# Changing a minibinder against a family 13 glycoside hydrolase

The starting design is an 83-residue minibinder that lays its second and third helices across a family 13 glycoside hydrolase from Basidiomycota.

Target sequence: MNNLETKYGWLSAPQAYVSLKHEVDKVIVFERAGVLFIFNFHPTQSFSDYRVGVEESGEYSVVLSSDEKEFGGHERVDTSITHFTTPMEWNNRKNFLQVYIPNRTCLVLAKH

Starting design: DEDEEEDEDDDDDASAELIELLRDFERMASFALALLIKLLKRTKDKSKKKKIKLEKIIKELRAAMKDFRKEFDAIEEKDEDEQ

Here is the predicted structure of the unmutated complex.
Amino acid sequence: MNNLETKYGWLSAPQAYVSLKHEVDKVIVFERAGVLFIFNFHPTQSFSDYRVGVEESGEYSVVLSSDEKEFGGHERVDTSITHFTTPMEWNNRKNFLQVYIPNRTCLVLAKH
Amino acid sequence: DEDEEEDEDDDDDASAELIELLRDFERMASFALALLIKLLKRTKDKSKKKKIKLEKIIKELRAAMKDFRKEFDAIEEKDEDEQ
Repeated sequence: MNNLETKYGWLSAPQAYVSLKHEVDKVIVFERAGVLFIFNFHPTQSFSDYRVGVEESGEYSVVLSSDEKEFGGHERVDTSITHFTTPMEWNNRKNFLQVYIPNRTCLVLAKH
Repeated sequence: DEDEEEDEDDDDDASAELIELLRDFERMASFALALLIKLLKRTKDKSKKKKIKLEKIIKELRAAMKDFRKEFDAIEEKDEDEQ
């Protein structure tokens, strides 16, 4: 899966981008100051190996997962995993990560 | 010099999708913010680096929510004023 271009200019700024398509993806991804925010609004669709473009190469870890049991989640996100960038351009970013994004969750990743 | 008055029927669907997206974002972002604040409170003082990182993340999420809110308000103003 990949992010599609958006019709909304502010969402396509260098610090942020959004994957928006009729009803299929329902995902917002943006990055600010090296912090990556991912929101999956889809009630039933989870995405595995979802490519998320990031500007700086390095190691990223999940800092927040709304899929924790205390928030009604199912612990589908392993927050101990280190995500390593692939140095290939993706959505006008120099690198990408591949992240599992469960339905109806938000995730925050930060560079080490 | 707001001349984005794209008042076509096709754009009605795009505007509704944007409004729905912004509403969904506000709800989930507010939830994420509350969770980040809980994490910050649970972080022991000896974990200084983690506290600083969480504070930065909270700051950046608040800034993003403010930016999204400005876009949402601009859309509502357009609906109302006929810019």

The binder covers a hydrophobic strand surface that includes target Ile28, Phe30, Phe37 and Phe39, and forms salt bridges with target Arg32 and Glu70. All structures and binding outcomes here come from computation, not experiment.

Each mutant is compared with the working design, the best so far, which is initially the starting design. Residues belong to the binder unless marked as the target's.

## p.Asp24Phe/p.Glu71Asp

Asp24 in helix 2 rests against target Phe41, and Glu71 in helix 3 against target Trp10. Does p.Asp24Phe/p.Glu71Asp make this a better binder?

No, it is predicted to be far worse. The mutant has no reliable placement on the target, so contacts cannot explain the loss.

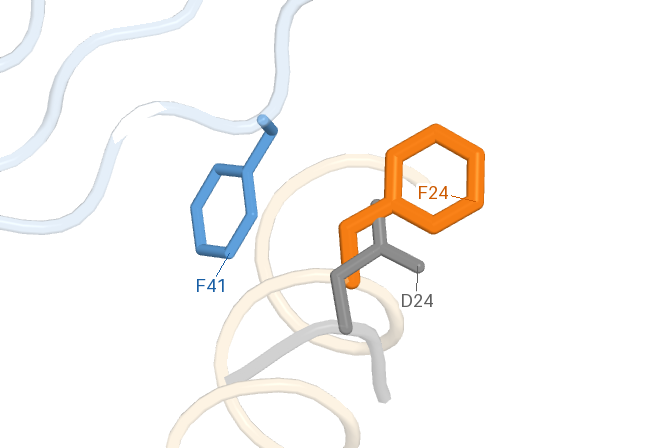
The p.Asp24Phe change beside target Phe41, with the old side chain gray, the new one orange and the target blue. Only one of the repeated predictions is pictured each time, with dashes for its possible hydrogen bonds; the discussion ignores those that don't recur across predictions.

## p.Met28Trp/p.Leu35Met/p.Lys56Tyr/p.Leu61Met

In helix 2, Met28 touches target Phe39, Phe41 and Cys106, while Leu35 meets target Leu64, Ser66 and Phe71. In helix 3, Lys56 hydrogen-bonds to the backbone of target Ala33, and Leu61 touches target Phe37. What do you predict for target engagement after these changes?

Probably much weaker engagement. No dependable binding arrangement emerges. Tryptophan may crowd the aromatic patch, though any of the four changes could contribute.

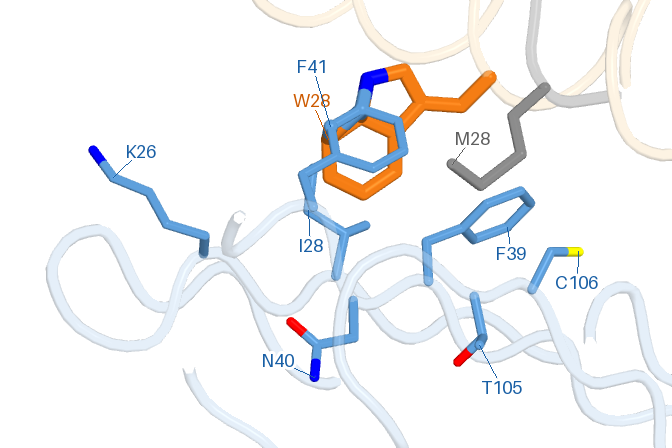
The p.Met28Trp change near target Phe39, Phe41 and Cys106.

## p.Leu18Phe/p.Ile57Arg

Leu18 in helix 2 touches target Tyr8, while Ile57 in helix 3 nestles among target Val35, Phe37, Val63 and Val108. If you tried p.Leu18Phe/p.Ile57Arg, what would you anticipate?

A steep decline in predicted binding, with the binder's position uncertain. Burying a charge among hydrophobic side chains is a plausible cause, although arginine is not tested alone.

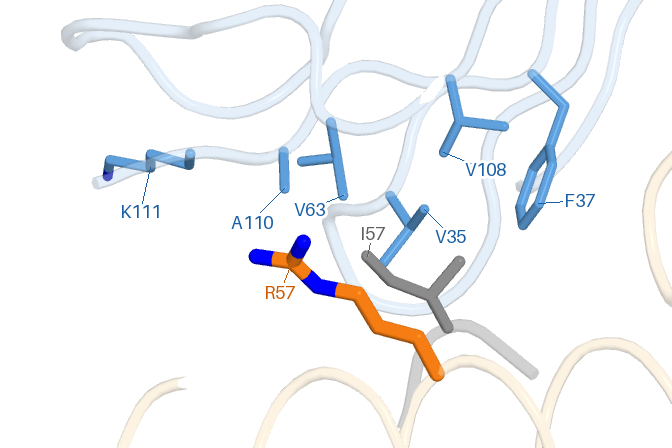
The p.Ile57Arg change overlaid on the working design's pose, near target Val35, Phe37, Val63 and Val108.

## p.Leu22Lys/p.Lys50Arg/p.Ile57Val/p.Met65Arg

Leu22 in helix 2 leans on target Trp10. In helix 3, Ile57 occupies its hydrophobic patch, while Lys50 and Met65 lack consistent contacts. Do these changes improve the binder?

No, the computed result is much worse, and no clear fit appears. Lysine may be a poor substitute for leucine against target Trp10, but the changes cannot be separated here.

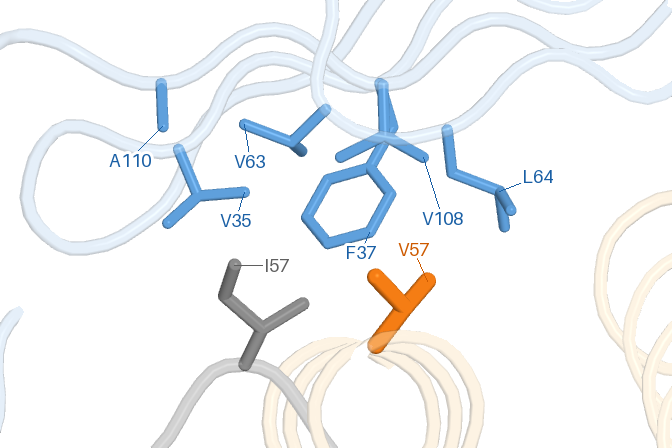
The p.Ile57Val change among target Val35, Phe37, Val63 and Val108.

## p.Met28Gly/p.Ala29Phe/p.Lys56Val/p.Glu71Leu

Met28 and its helix 2 neighbour Ala29 both touch target Phe39. Lys56 bonds to target Ala33, and Glu71 meets target Trp10. How do you predict engagement responds to replacing all four?

It probably weakens sharply, and the mutant cannot be placed with confidence. Glycine removes packing and tends to loosen helices, while valine cannot make lysine's hydrogen bond; either could matter.

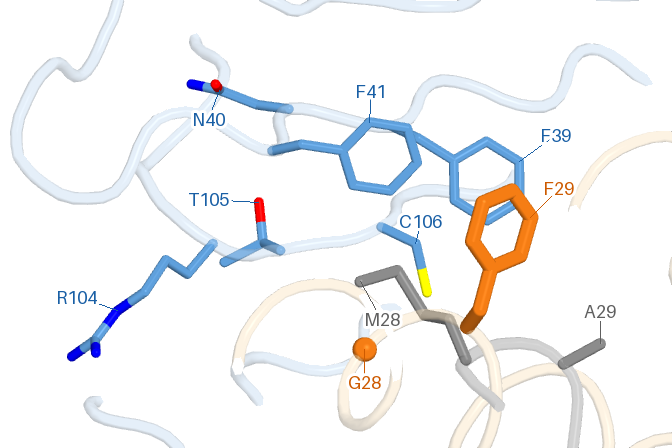
The p.Met28Gly/p.Ala29Phe changes near target Phe39, Phe41 and Cys106.

## p.Leu35Phe/p.Ala64Ile/p.Asp67Asn/p.Glu71Arg

Leu35 sits by target Leu64 and Phe71. Along helix 3, Ala64 touches target Phe30, Asp67 pairs with target Arg32, and Glu71 meets target Trp10. What would you anticipate from these changes?

A large predicted decline, with no settled arrangement. Neutralizing Asp67 and adding a positive charge nearby may suit target Arg32 poorly, and the larger hydrophobic side chains may not fit.

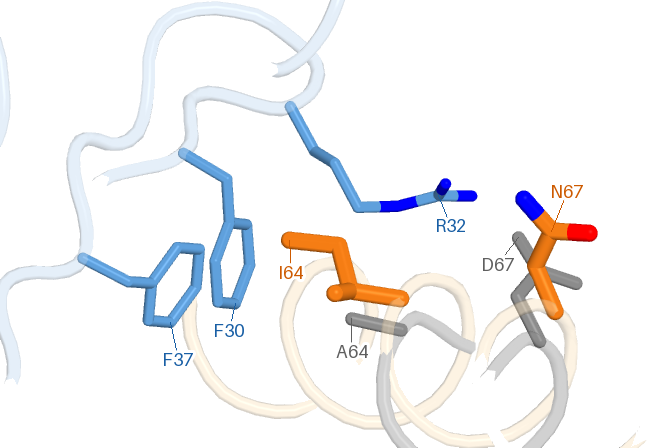
The p.Ala64Ile/p.Asp67Asn changes overlaid on the working design's pose, near target Phe30, Arg32 and Phe37.

## p.Ala29Tyr/p.Lys56Phe

Ala29 presents a methyl group to target Phe39, and Lys56 reaches the backbone of target Ala33. Does p.Ala29Tyr/p.Lys56Phe make a better binder?

No, a far worse one is predicted, and its placement is unresolved. Position 29 may lack room for a ring, and phenylalanine's side chain cannot donate the hydrogen bond.

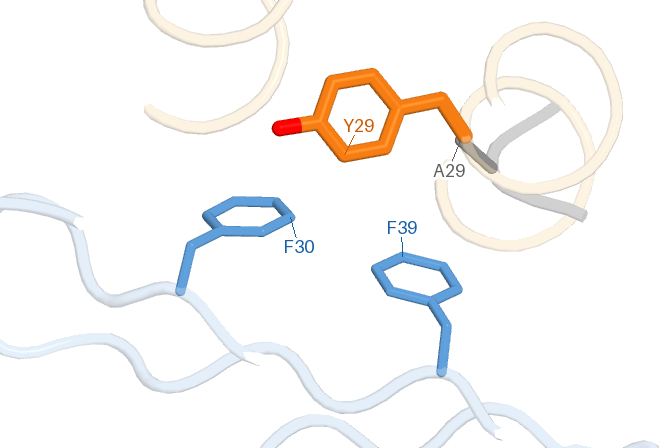
The p.Ala29Tyr change overlaid on the working design's pose, beside target Phe30 and Phe39.

## p.Phe25Lys/p.Lys56Ala

Phe25 in helix 2 lies against target Ile28, Phe30 and Phe39, while Lys56 holds target Ala33. What consequence do you predict for engagement with p.Phe25Lys/p.Lys56Ala?

Probably far weaker engagement. No convincing complex forms, perhaps because a charge replaces a central hydrophobic ring just as the bond to the target backbone is removed.

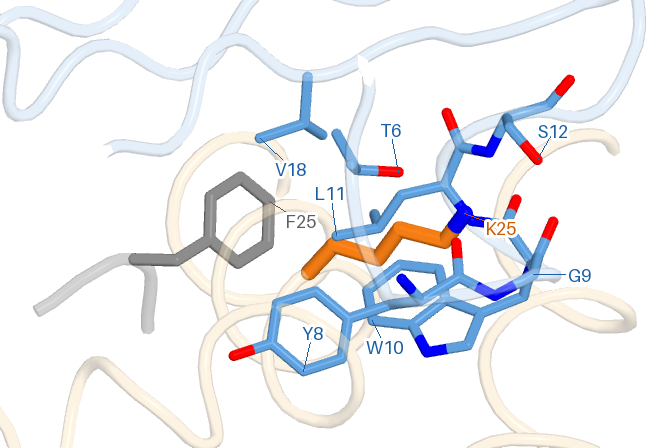
The p.Phe25Lys change overlaid on the working design's pose, with target Tyr8, Trp10 and Leu11.

## p.Ala14Asp/p.Asp24Glu/p.Phe25Tyr/p.Glu60Lys

In helix 2, Ala14 makes a backbone hydrogen bond to target Tyr8, Asp24 touches target Phe41, and Phe25 covers the hydrophobic strands. Glu60 in helix 3 pairs with target Arg32 and touches target Ala33 and Phe37. What outcome would you expect from these changes?

A severe decline in modelled binding, without a trustworthy fit. Among other possibilities, Lys60 may repel target Arg32.

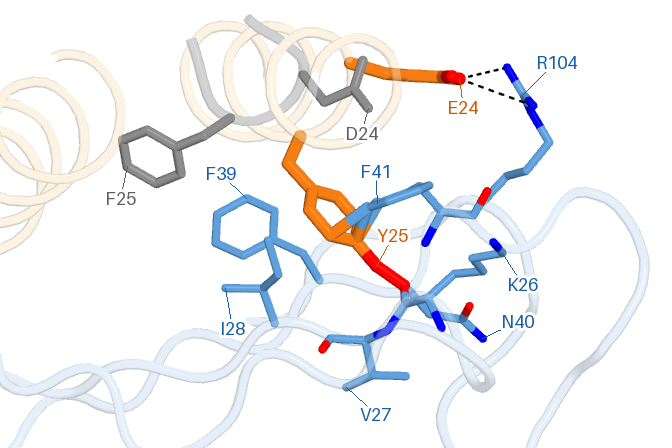
The p.Phe25Tyr/p.Asp24Glu changes near target Ile28, Phe39 and Phe41.

## p.Glu60Ala/p.Phe68Trp

Glu60 forms a salt bridge with target Arg32, and Phe68, further along helix 3, touches target Trp10 and Phe30. Does p.Glu60Ala/p.Phe68Trp improve binding?

No, predicted binding is much worse. Ala60 only grazes target Arg32 and Ala33, while Trp68 meets target Ala16, Val18 and Phe30. Leu21 loses target Ile28, and Lys56 loses its hydrogen bond. The missing salt bridge, the larger ring or both may unseat the helices.

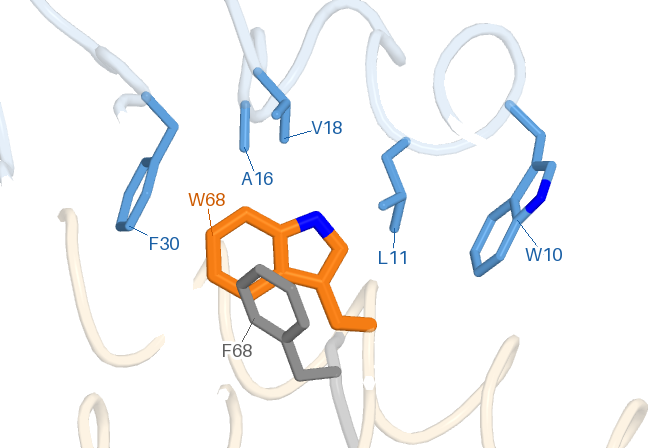
The p.Phe68Trp change among target Trp10, Ala16, Val18 and Phe30.

## p.Leu54Tyr/p.Ala64Trp

In helix 3, Leu54 just brushes target Val63, and Ala64 sits against target Phe30. What do you predict p.Leu54Tyr/p.Ala64Trp does to engagement?

It probably weakens it greatly, leaving no reliable placement. Tryptophan may be too large for alanine's space, though the tyrosine could also contribute.

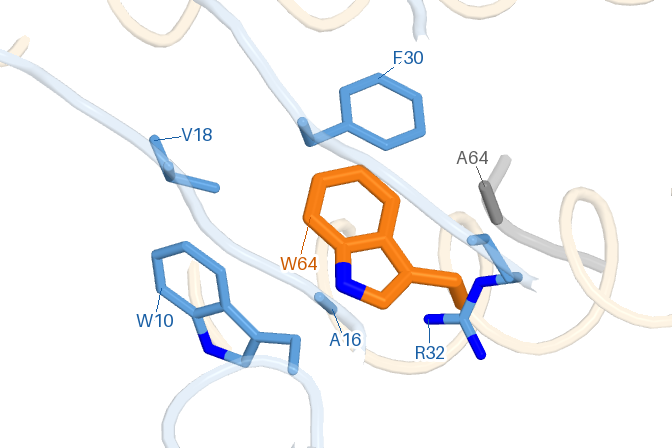
The p.Ala64Trp change near target Trp10, Phe30 and Arg32.

## p.Arg42Tyr/p.Lys56Glu

Arg42 in helix 2 pairs with target Glu70, and Lys56 bonds to target Ala33. If you tried p.Arg42Tyr/p.Lys56Glu, what would you anticipate?

A large computed decline, with the binding geometry uncertain. Neither new side chain can reproduce the old polar interaction, which may explain the loss.

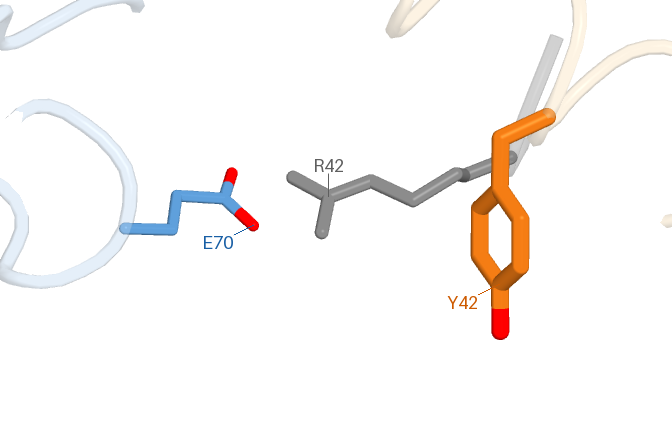
The p.Arg42Tyr change overlaid on the working design's pose, beside target Glu70.

## p.Leu39Lys/p.Ile57Val

Leu39 in helix 2 only skims target Val63 and Leu64, while Ile57 contacts target Val35, Phe37, Val63 and Val108. Does p.Leu39Lys/p.Ile57Val make a better binder?

Yes, it is predicted to, and this mutant becomes the working design. Lys39 forms a salt bridge with target Glu68, and Val57 keeps the old contacts except target Val108. Elsewhere, Phe31 gains target Cys106, Lys38 gains target Phe71, and Lys53 gains target Val63. Matching the acidic loop plausibly helps, though neither change is isolated. Valine also appeared in an earlier losing mutant, so a poor combination need not condemn each member.

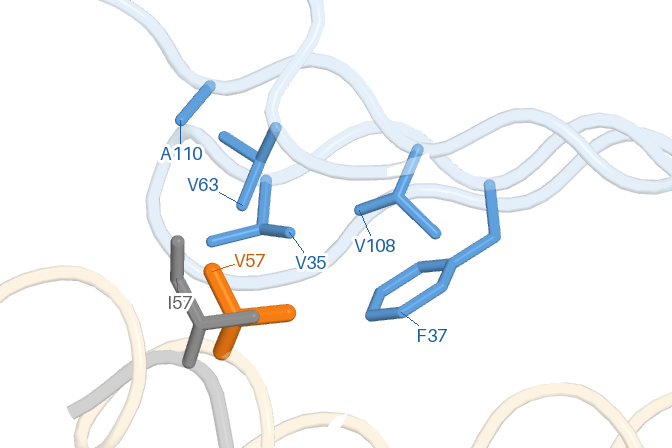
The p.Ile57Val change beside target Val35, Phe37, Val63 and Val108.

## p.Asp24Asn/p.Phe25Tyr/p.Lys39His/p.Glu60Ser

Asp24 touches target Phe41, and Phe25 touches target Phe30 and Phe39. Lys39 pairs with target Glu68, as Glu60 does with target Arg32. What consequence do you predict for engagement after these changes?

Probably much weaker engagement, with no well-defined complex. Giving up two salt bridges may be costly, as may burying tyrosine's hydroxyl.

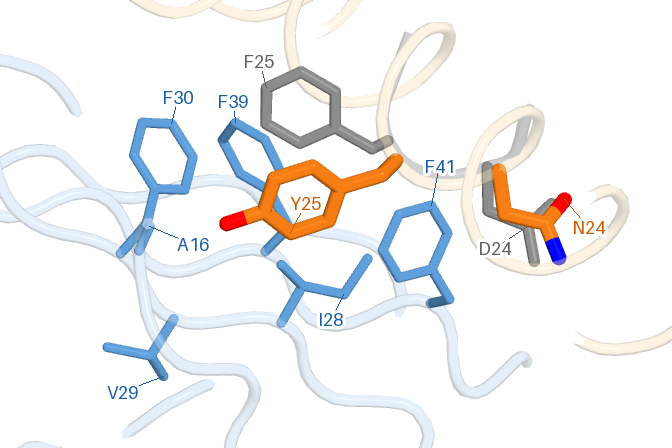
The p.Phe25Tyr/p.Asp24Asn changes overlaid on the working design's pose, near target Phe30, Phe39 and Phe41.

## p.Leu18Gln/p.Leu35Asp/p.Glu60Phe/p.Glu71Met

Leu18 and Glu71 make no lasting contact in the working design. Leu35 meets target Leu64, Ser66 and Phe71, while Glu60 pairs with target Arg32. What would you anticipate from these changes?

A sharp predicted decline, and no dependable fit. Likely contributors are a charge at Leu35's largely hydrophobic site and the removal of Glu60's salt bridge.

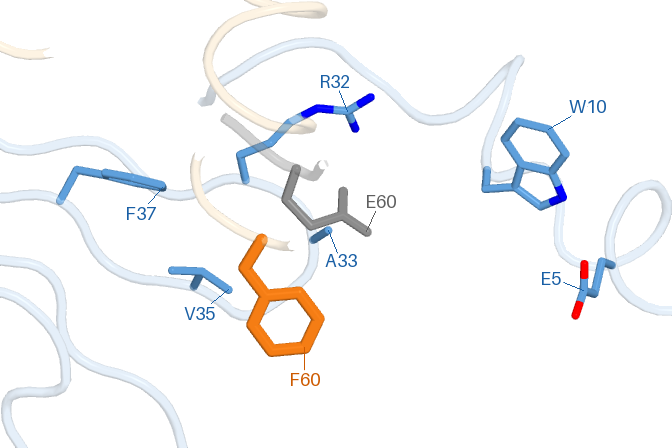
The p.Glu60Phe change near target Arg32, Ala33 and Phe37.

## p.Leu21Tyr/p.Ala34Arg/p.Phe68Val/p.Ala74Arg

Leu21 in helix 2 touches target Lys21 and Ile28, while Phe68 now only brushes target Ala16. Ala34 in helix 2 and Ala74 in helix 3 lack consistent contacts. Do these changes make a better binder?

Yes, according to the prediction, and all four join the working design. Tyr21 keeps both contacts and adds target Tyr8, while Val68 rests on target Trp10. Neither arginine steadily engages the target. The added packing may outweigh a new, potentially repulsive approach of Glu17 to target Glu23, but no single change can take the credit.

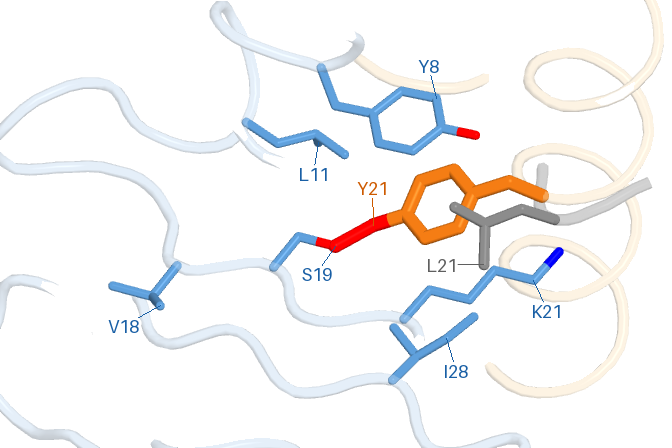
The p.Leu21Tyr change among target Tyr8, Lys21 and Ile28.

## p.Ala32Val/p.Ala64Gly

Ala32 in helix 2 touches target Cys106, and Ala64 touches target Phe30. What do you predict for engagement with p.Ala32Val/p.Ala64Gly?

Probably far weaker engagement. Val32 still meets target Cys106, but Gly64 scarcely reaches target Trp10, Phe30 and Arg32. Phe31 loses target Ser66 and Cys106, while Tyr21 and Phe25 gain target Phe41. Valine may shift helix 2, and glycine may cost both packing and helix stability.

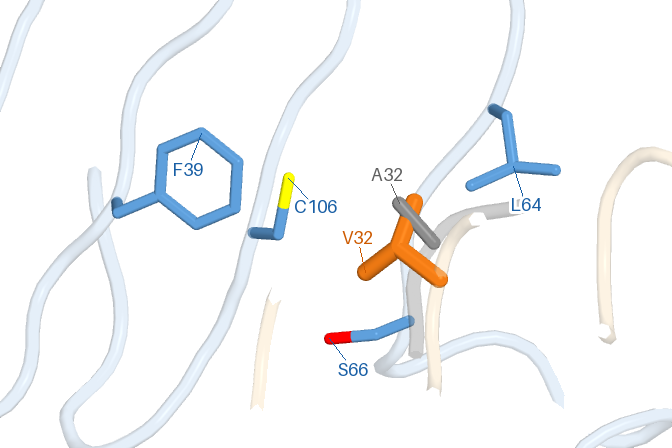
The p.Ala32Val change near target Phe39, Leu64, Ser66 and Cys106.

## The resulting design

The best design overall carries p.Leu39Lys/p.Ile57Val together with p.Leu21Tyr/p.Ala34Arg/p.Phe68Val/p.Ala74Arg.

Its sequence: DEDEEEDEDDDDDASAELIEYLRDFERMASFALRLLIKKLKRTKDKSKKKKIKLEKVIKELRAAMKDVRKEFDRIEEKDEDEQ

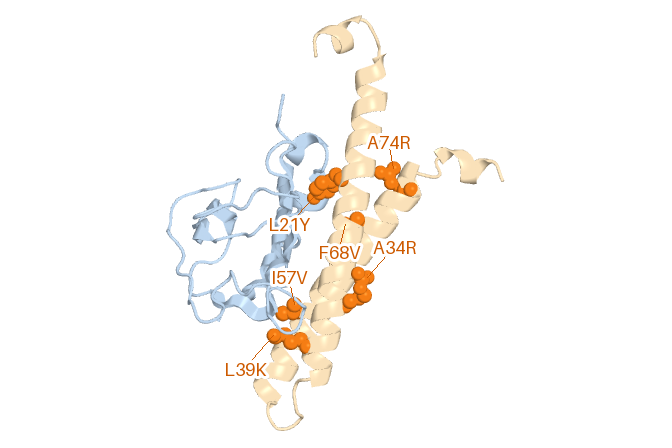
The final complex, with the target pale blue, the binder pale orange and side chains that differ from the start as orange spheres.

## What this target wants

The predictions favor a hydrophobic centre, with Phe25, Met28, Leu35, Leu61 and valine or isoleucine at 57 covering the target's strands, and alanine at the apparently tight positions 29, 32 and 64. Tyr21 and Val68 appear to suit target Tyr8 and Trp10.

Around that centre, they favor complementary polar groups: Lys39 and Arg42 facing target Glu68 and Glu70; Glu60 and Asp67 facing target Arg32; Asp24 facing target Lys21; and Lys56 bonding to the backbone of target Ala33.

Since every mutant combines changes, these preferences are inferences. They argue against charges in the hydrophobic centre, bulky rings or glycine at the tight positions, and the removal of those polar partners.